# Editing a minibinder against a Streptomyces HxlR-type protein

The target is an HTH hxlR-type domain-containing protein from Streptomyces, and the binder is a 64-residue minibinder. Nothing here is measured: both structures and outcomes are computed predictions.

Target sequence: MLALPAAQVARALTVLSHPGLIRLVTDIDDNGPLHRRLLGRTFSDLPRHQVRSALDIARAHQLLRAGHRSEPCYALTTRGTDLADVYDTLARWARAQQAPASASDFLTRVQHTLALLRHDLVVSTATDNTAGPPQAPHAVEGPLLPDADEAPSLHRPREAVSAWLSANSSVLVGSTRRSSAAARGESIR

Starting binder: MEIPISDLATDRDTFDLSLRTIVRAIRAGYDFTFYDGDRVVYRVSADSLRRGRALDELRRILQQ

Backbone model:
């Protein structure tokens, strides 16, 4: 599995958490291609800017493609369909935990799971830098000894996101270049 | 949630928009039951609704 820098993973998790993106990808996955004339009505509960940003993100990362000129629809690419699978996995995991609440909508459940993954990434990075709480068996001197089953494992959500990011790293995380015209003097070819 | 099928629009675009909204609620975990009068026409949950064809499936079932 390709190791991605934590900062790149954190940025990707933020992009994937965009509410318009989650709605757009999920709607098209569930309901098929979305005709352009229905875009505004389909997402009339969202700010217009948020829908536009979601389209920009989806196009920039090759999650959508335009349909034929005679059917001006938005459709998912394979990358987009695979992302919809990830979102479904995250939402199902959250629903099984009744998280964040028993009556949560799909967007809220996906964002909640992604937020847990972001927190887990930050904690793991900070903790591992100091002291390897080692591979101590089970008696890790934790201030609390909750039952092992009290904290549901993020393994499945983490695996789903990591697999997608690894397969699509050049799309989301590989675009961190800070373009600056001042560096054009570098002669590489 | 309980929806008489008579509440669904007959205009195709409005009908499809209503179904997209319902699919979104089903994905959130709400169960839906559709009625024609007192007769149950269809019952659906997040676990029974197939991905990738949800709108077409509901349209097929609810348009007799």
């Amino acid at each position: 599995m390709l190791a991605l820098p934590a900062a790149q993973v954190a940025r990707a998790l933020t992009v994937l958490s965009h509410p318009g993106l989650i709605r757009l990808v999920t709607d098209i996955d569930d309901n098929g291609p979305l005709h352009r004339r229905l875009l505004g009505r389909t997402f009339s509960d969202l700010p217009r800017h948020q829908v536009r940003s979601a389209l920009d993100i989806a196009r920039a990362h090759q999650l959508l493609r335009a349909g034929h000129r005679s059917e001006p629809c938005y459709a998912l690419t394979t990358r987009g369909t695979d992302l919809a699978d990830v979102y479904d996995t995250l939402a199902r995991w959250a629903r099984a935990q009744q998280a964040p609440a028993s009556a949560s909508d799909f967007l809220t459940r996906v964002q909640h799971t992604l937020a847990l993954l972001r927190h887990d990434l930050v904690v793991s990075t900070a903790t591992d830098n100091t002291a390897g709480p080692p591979q101590a068996p089970h008696a890790v001197e934790g201030p609390l000894l909750p039952d092992a089953d009290e904290a549901p494992s993020l393994h499945r959500p983490r695996e789903a996101v990591s697999a997608w990011l690894s397969a699509n790293s050049s799309v989301l995380v590989g675009s961190t270049r800070r373009s600056s015209a001042a560096a054009r003097g570098e002669s590489i070819r | 949630m309980e929806i008489p099928i008579s509440d669904l629009a007959t205009d195709r675009d409005t009908f499809d928009l209503s179904l997209r909204t319902i699919v979104r609620a089903i994905r959130a975990g709400y169960d839906f039951t559709f009625y024609d009068g007192d007769r149950v026409v269809y019952r659906v949950s997040a676990d029974s609704l197939r991905r990738g064809r949800a709108l077409d499936e509901l349209r097929r079932i609810l348009q007799q």

The starting design meets the target with its first helix and a later loop. Along the helix, L17 rests on target R41, V23 on target D30 and A28 on target D105. Binder R20 forms a salt bridge with target D27, R24 with target D45, and R27 with target D30 and D88. In the loop, D47 pairs with target R92, and R51 with target D29 and D85. Every edit below is to the binder.

## 1. R20L, G29E and D47E

Should R20L, G29E and D47E be adopted, the target is predicted to be held more weakly. The variant has no reliable placement, so only the old contacts can guide us. Leucine cannot replace R20's salt bridge to target D27, though the two loop edits could also contribute.

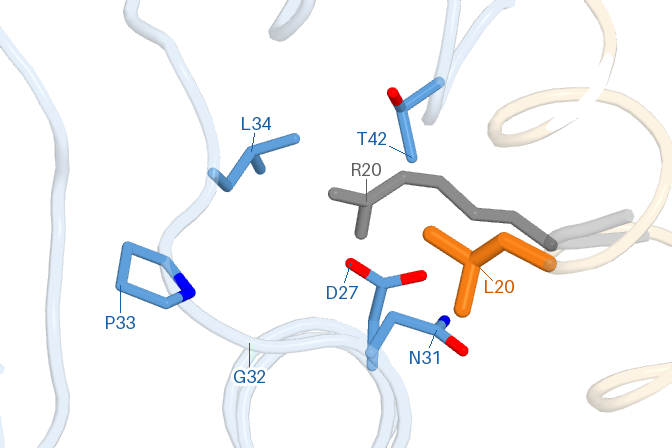
R20L laid onto the earlier pose near target D27 and N31, with the old side chain gray, the new one orange and target residues blue. The close-ups each come from a single predicted structure, whose polar contacts are dashed; the discussion ignores those that don't recur across predictions.

## 2. R51D

With R51D introduced, predicted affinity falls. Loop residue R51 pairs with target D29 and D85. Aspartate would bring a negative charge to those acids, and repulsion plausibly explains why no clear pose emerges.

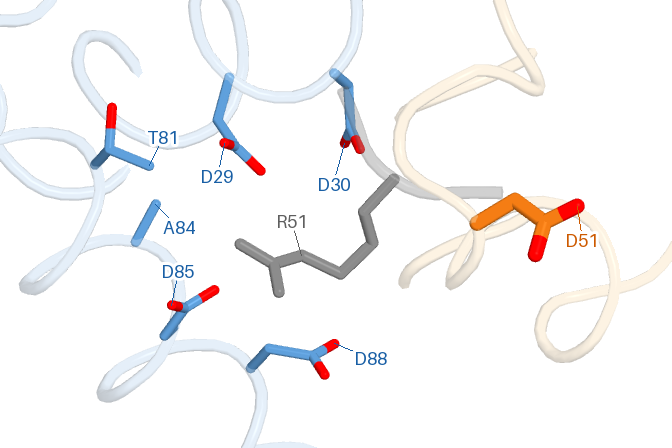
R51D overlaid on the earlier pose, with target D29 and D85.

## 3. R20N

The predicted effect of R20N is weaker binding. The variant's position is uncertain, but asparagine is short and neutral, so it cannot keep the salt bridge to target D27. This single edit suggests that arginine's charge or reach matters here.

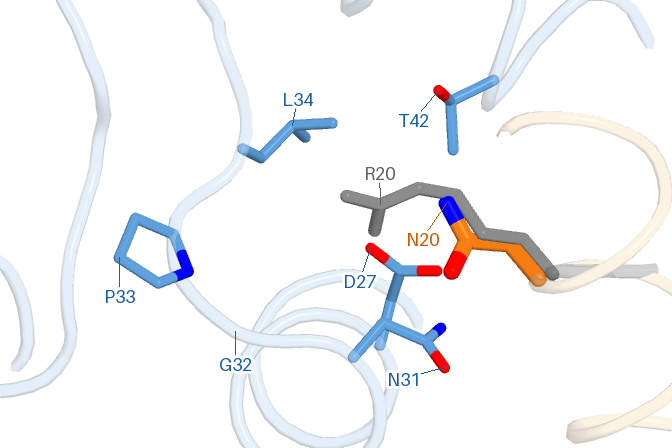
R20N overlaid on the earlier pose, with target D27 and N31.

## 4. R24K and A28K

The variant with R24K and A28K is predicted to bind worse than the best design so far. Lysine keeps the charge that pairs R24 with target D45, and at 28 it could in principle attract target D105. The model nevertheless finds no dependable pose, which the old contacts do not explain.

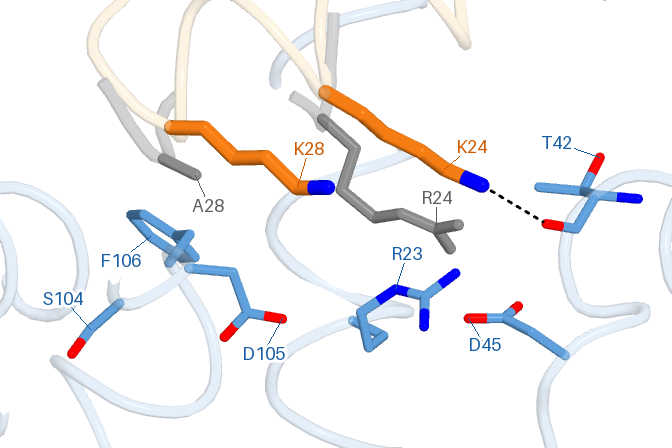
R24K and A28K with target R23, D45 and D105.

## 5. L17Y

Should L17Y be adopted, the modelled hold on the target weakens. L17 lies on the helix against target R41. Tyrosine's bulky ring may fit that space poorly, although no trustworthy pose is available to confirm this.

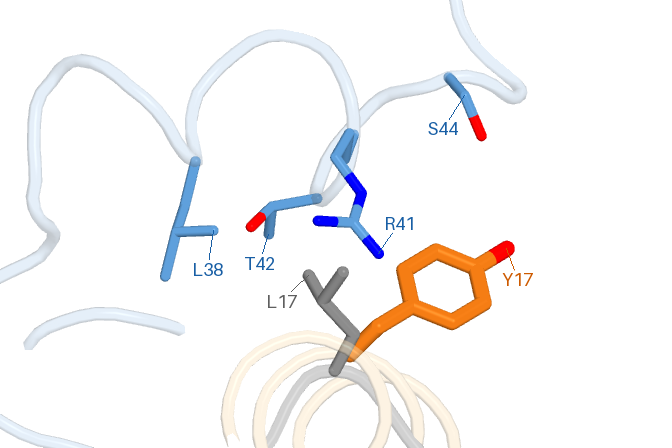
L17Y overlaid on the earlier pose, with target L38, R41 and T42.

## 6. R24W, R27F and R53N

With R24W, R27F and R53N introduced, computed affinity drops. The aromatic rings cannot replace the helix's salt bridges to target D45, D30 and D88, while loop residue R53 has little contact to lose. The placement is unresolved, and no single edit can be blamed.

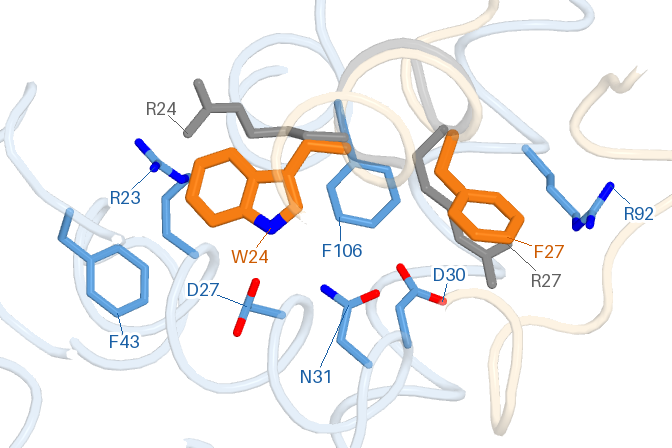
R24W and R27F overlaid on the earlier pose, with target R23, D30 and F106.

## 7. R24M

R24M is expected to weaken binding. Methionine removes a positive charge next to target R23, but also gives up the salt bridge to target D45. With no settled pose, we can only infer that the trade is unfavorable in this design.

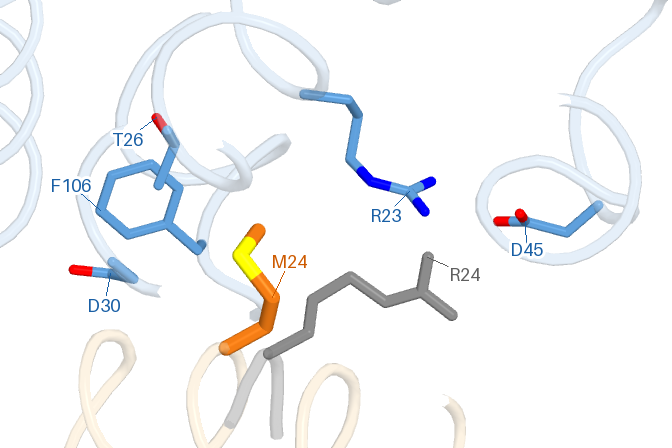
R24M with target R23 and D45.

## 8. R27M

The R27M variant is a worse predicted binder than the best design so far. Methionine might still lean on target F106, but cannot pair with target D30 and D88. The model cannot place the variant firmly, which suggests that a long, greasy side chain is not enough here.

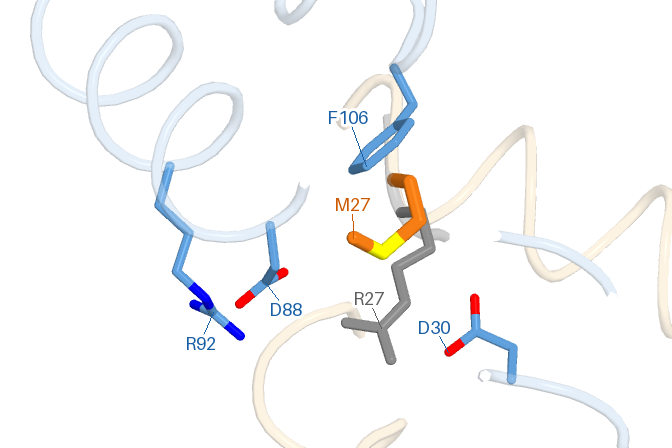
R27M overlaid on the earlier pose, with target D30, D88 and F106.

## 9. R20Q, R27K and Y30F

Should R20Q, R27K and Y30F be adopted, a weaker hold is predicted. Glutamine removes the charge facing target D27, and lysine lacks the broad, forked tip with which R27 engages target D30 and D88. Loop residue Y30 only grazes target A103. The pose is uncertain and the effects cannot be separated.

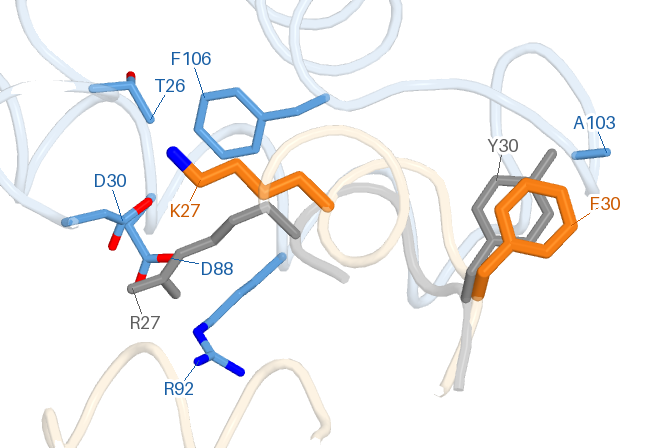
R27K and Y30F overlaid on the earlier pose, with target D30, D88 and A103.

## 10. R24N

With R24N introduced, modelled affinity declines, and no convincing pose appears. Like methionine, asparagine cannot form a salt bridge with target D45, a pairing that may matter to the starting design.

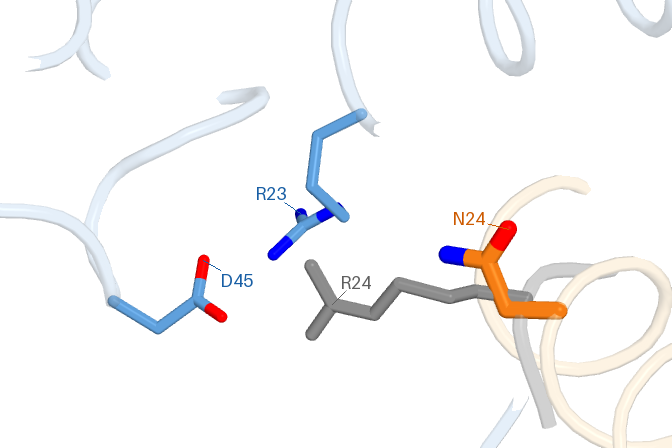
R24N with target R23 and D45.

## 11. V23M

The predicted effect of V23M is much stronger binding. Like valine, methionine rests on target D30, so its own contacts do not explain the gain. Elsewhere, binder D16 and L17 gain contact with target L38, R27 is no longer close to the like-charged target R92, and A54 loses its backbone hydrogen bond to target D30. The longer side chain may seat the helix better. V23M is carried forward.

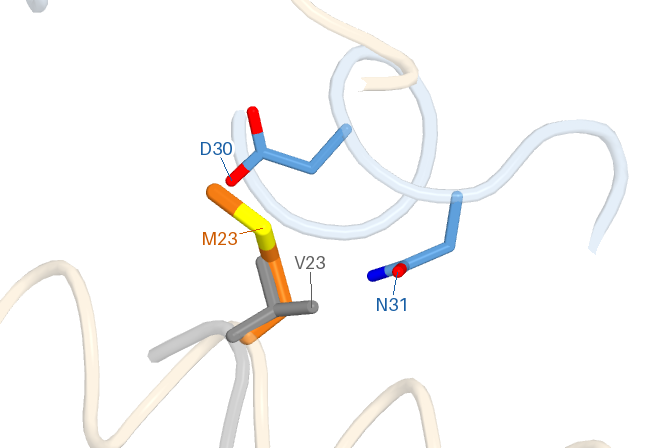
V23M with target D30 and N31.

## 12. D13V, R27M and A54T

The variant with D13V, R27M and A54T is predicted to bind far worse than the best design so far, and cannot be positioned reliably. Valine forfeits D13's salt bridge to target R37, early in the helix, and methionine again removes the charge facing target D30 and D88. Either could matter, whereas A54 makes only glancing contact.

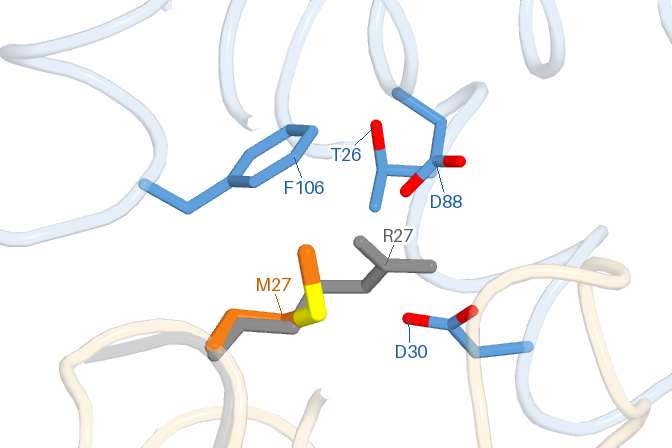
R27M overlaid on the earlier pose, with target T26, D30, D88 and F106.

## 13. D13S, R20N and D47R

Should D13S, R20N and D47R be adopted, the target is expected to be held far more weakly. The original residues pair with target R37, D27 and R95 respectively, and R20 also hydrogen-bonds to the backbone of target G32 and P33. No clear pose remains, plausibly because the edits remove complementary charges and set an arginine against target R95.

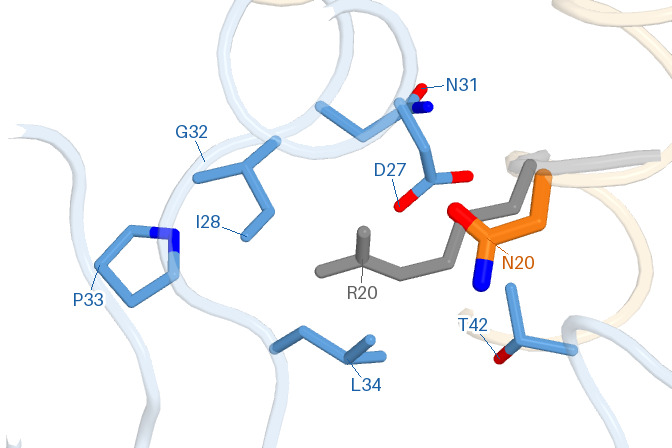
R20N overlaid on the earlier pose, with target D27, G32 and P33.

## 14. R27S and G52L

With R27S and G52L introduced, predicted affinity falls sharply. Serine can neither reproduce R27's salt bridges nor match its reach to target T26 and F106. Leucine may also strain the loop where glycine allows flexibility. With the placement unresolved, both remain suspects.

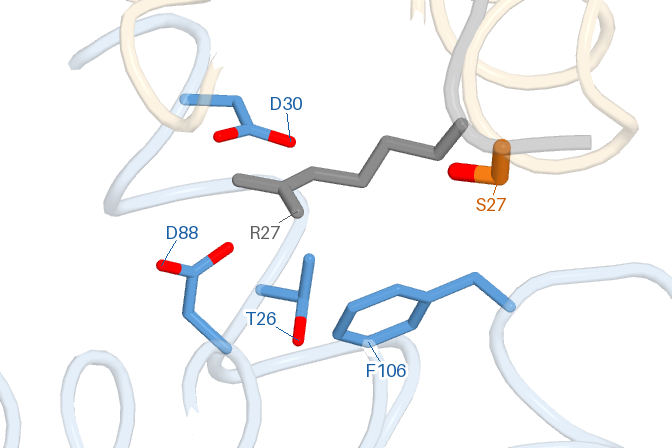
R27S overlaid on the earlier pose, with target T26, D30, D88 and F106.

## 15. E2D and A28D

The expected effect of E2D and A28D is stronger binding. Position 2, in the first strand, has no lasting target contact before or after. On the helix, D28 keeps alanine's contact with target D105 and adds a hydrogen bond to the backbone of target F106. That bond may outweigh having two acids close together, though neither edit is tested alone. Both are carried forward.

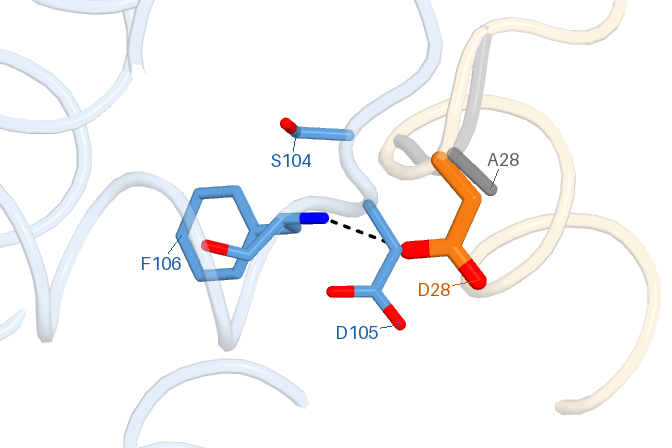
A28D with target S104, D105 and F106.

## 16. D47Q and L55Y

The variant with D47Q and L55Y is predicted to bind about as well as the best design so far. In the loop, glutamine loses the salt bridge to target R95, while tyrosine gains contact with target N31. These changes may cancel, or both may be minor. Neither edit is kept.

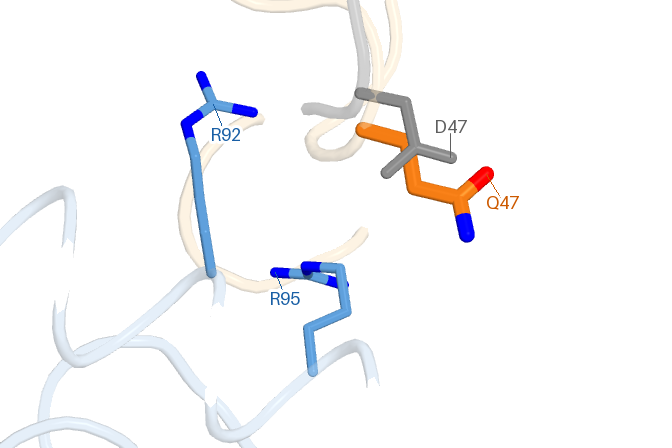
D47Q with target R92 and R95.

## 17. R24Y and A54R

Should R24Y and A54R be adopted, the computed hold weakens. Y24 gives up the salt bridge to target D45 but hydrogen-bonds to target R23 and touches target F106, while R54 pairs with target D30. However, the binder shifts: D13 loses its salt bridge to target R37, and both D13 and D16 leave target L38. Those losses may outweigh the new contacts.

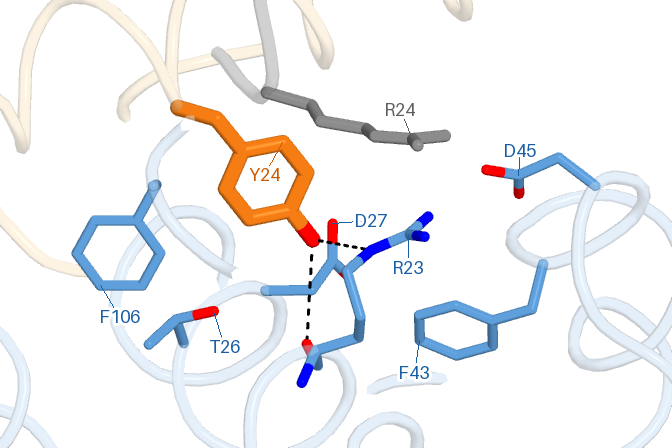
R24Y with target R23, D45 and F106.

## 18. L17I, R24M and L49P

With L17I, R24M and L49P introduced, predicted affinity rises. I17 keeps leucine's contacts with target L38, R41 and T42. M24 stays against target R23 without the charge repulsion, but loses the pairing with target D45. P49 drops a backbone hydrogen bond to target R92, yet the backbones of binder S48 and A46 gain bonds to target R92 and R95 respectively, perhaps because proline reshapes the loop. Binder T14 also bonds to target R41, while R51 loses its pairing with target D29.

R24M alone lowers predicted binding in the starting design, so its effect may depend on context, or the other edits may compensate. All three are kept.

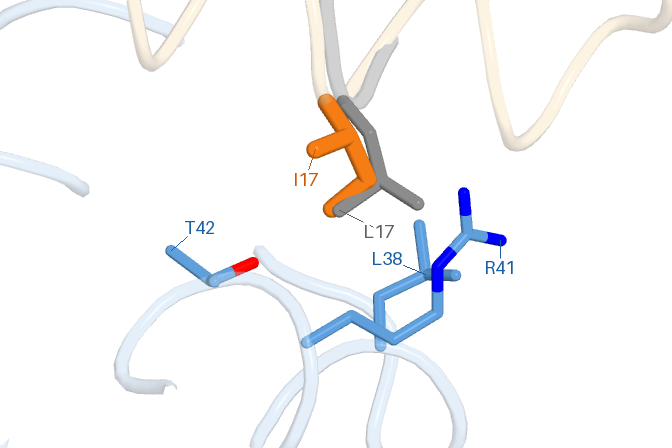
L17I with target L38, R41 and T42.

## What the target asks of a binder

The best design overall carries E2D, L17I, V23M, R24M, A28D and L49P. It is predicted to bind far better than the start, with a confidently modelled interface.

Final binder: MDIPISDLATDRDTFDISLRTIMMAIRDGYDFTFYDGDRVVYRVSADSPRRGRALDELRRILQQ

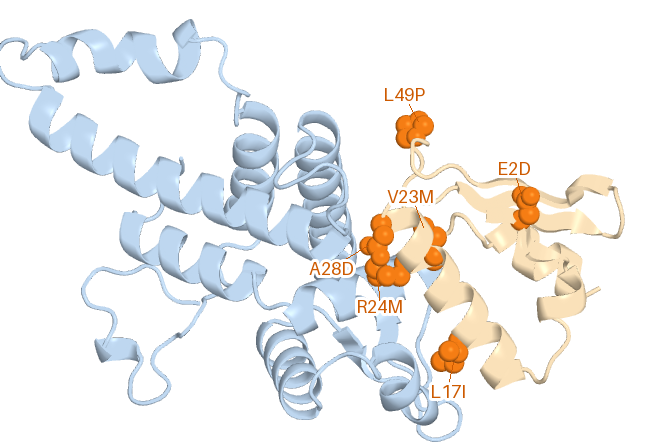
The final complex, with the target pale blue, the binder pale orange and side chains changed from the start shown as orange spheres.

The predictions favor a helix with arginines at 20 and 27, facing the acidic target residues D27, D30 and D88. They also favor methionine at 23, against target D30 and N31, and an aliphatic side chain at 17, against target L38, R41 and T42. Aspartates at 13 and 28 appear to suit target R37 and the target F106 backbone, though neither is tested alone. Position 24 is less settled, with methionine accepted only alongside other edits.

In the loop, the predictions favor arginine at 51, facing target D85, and backbone hydrogen bonds to target R92 and R95. They argue against an acid at 51, tyrosine at 17, replacing R20 or R27, and edits that move the early part of the helix off target R37 and L38.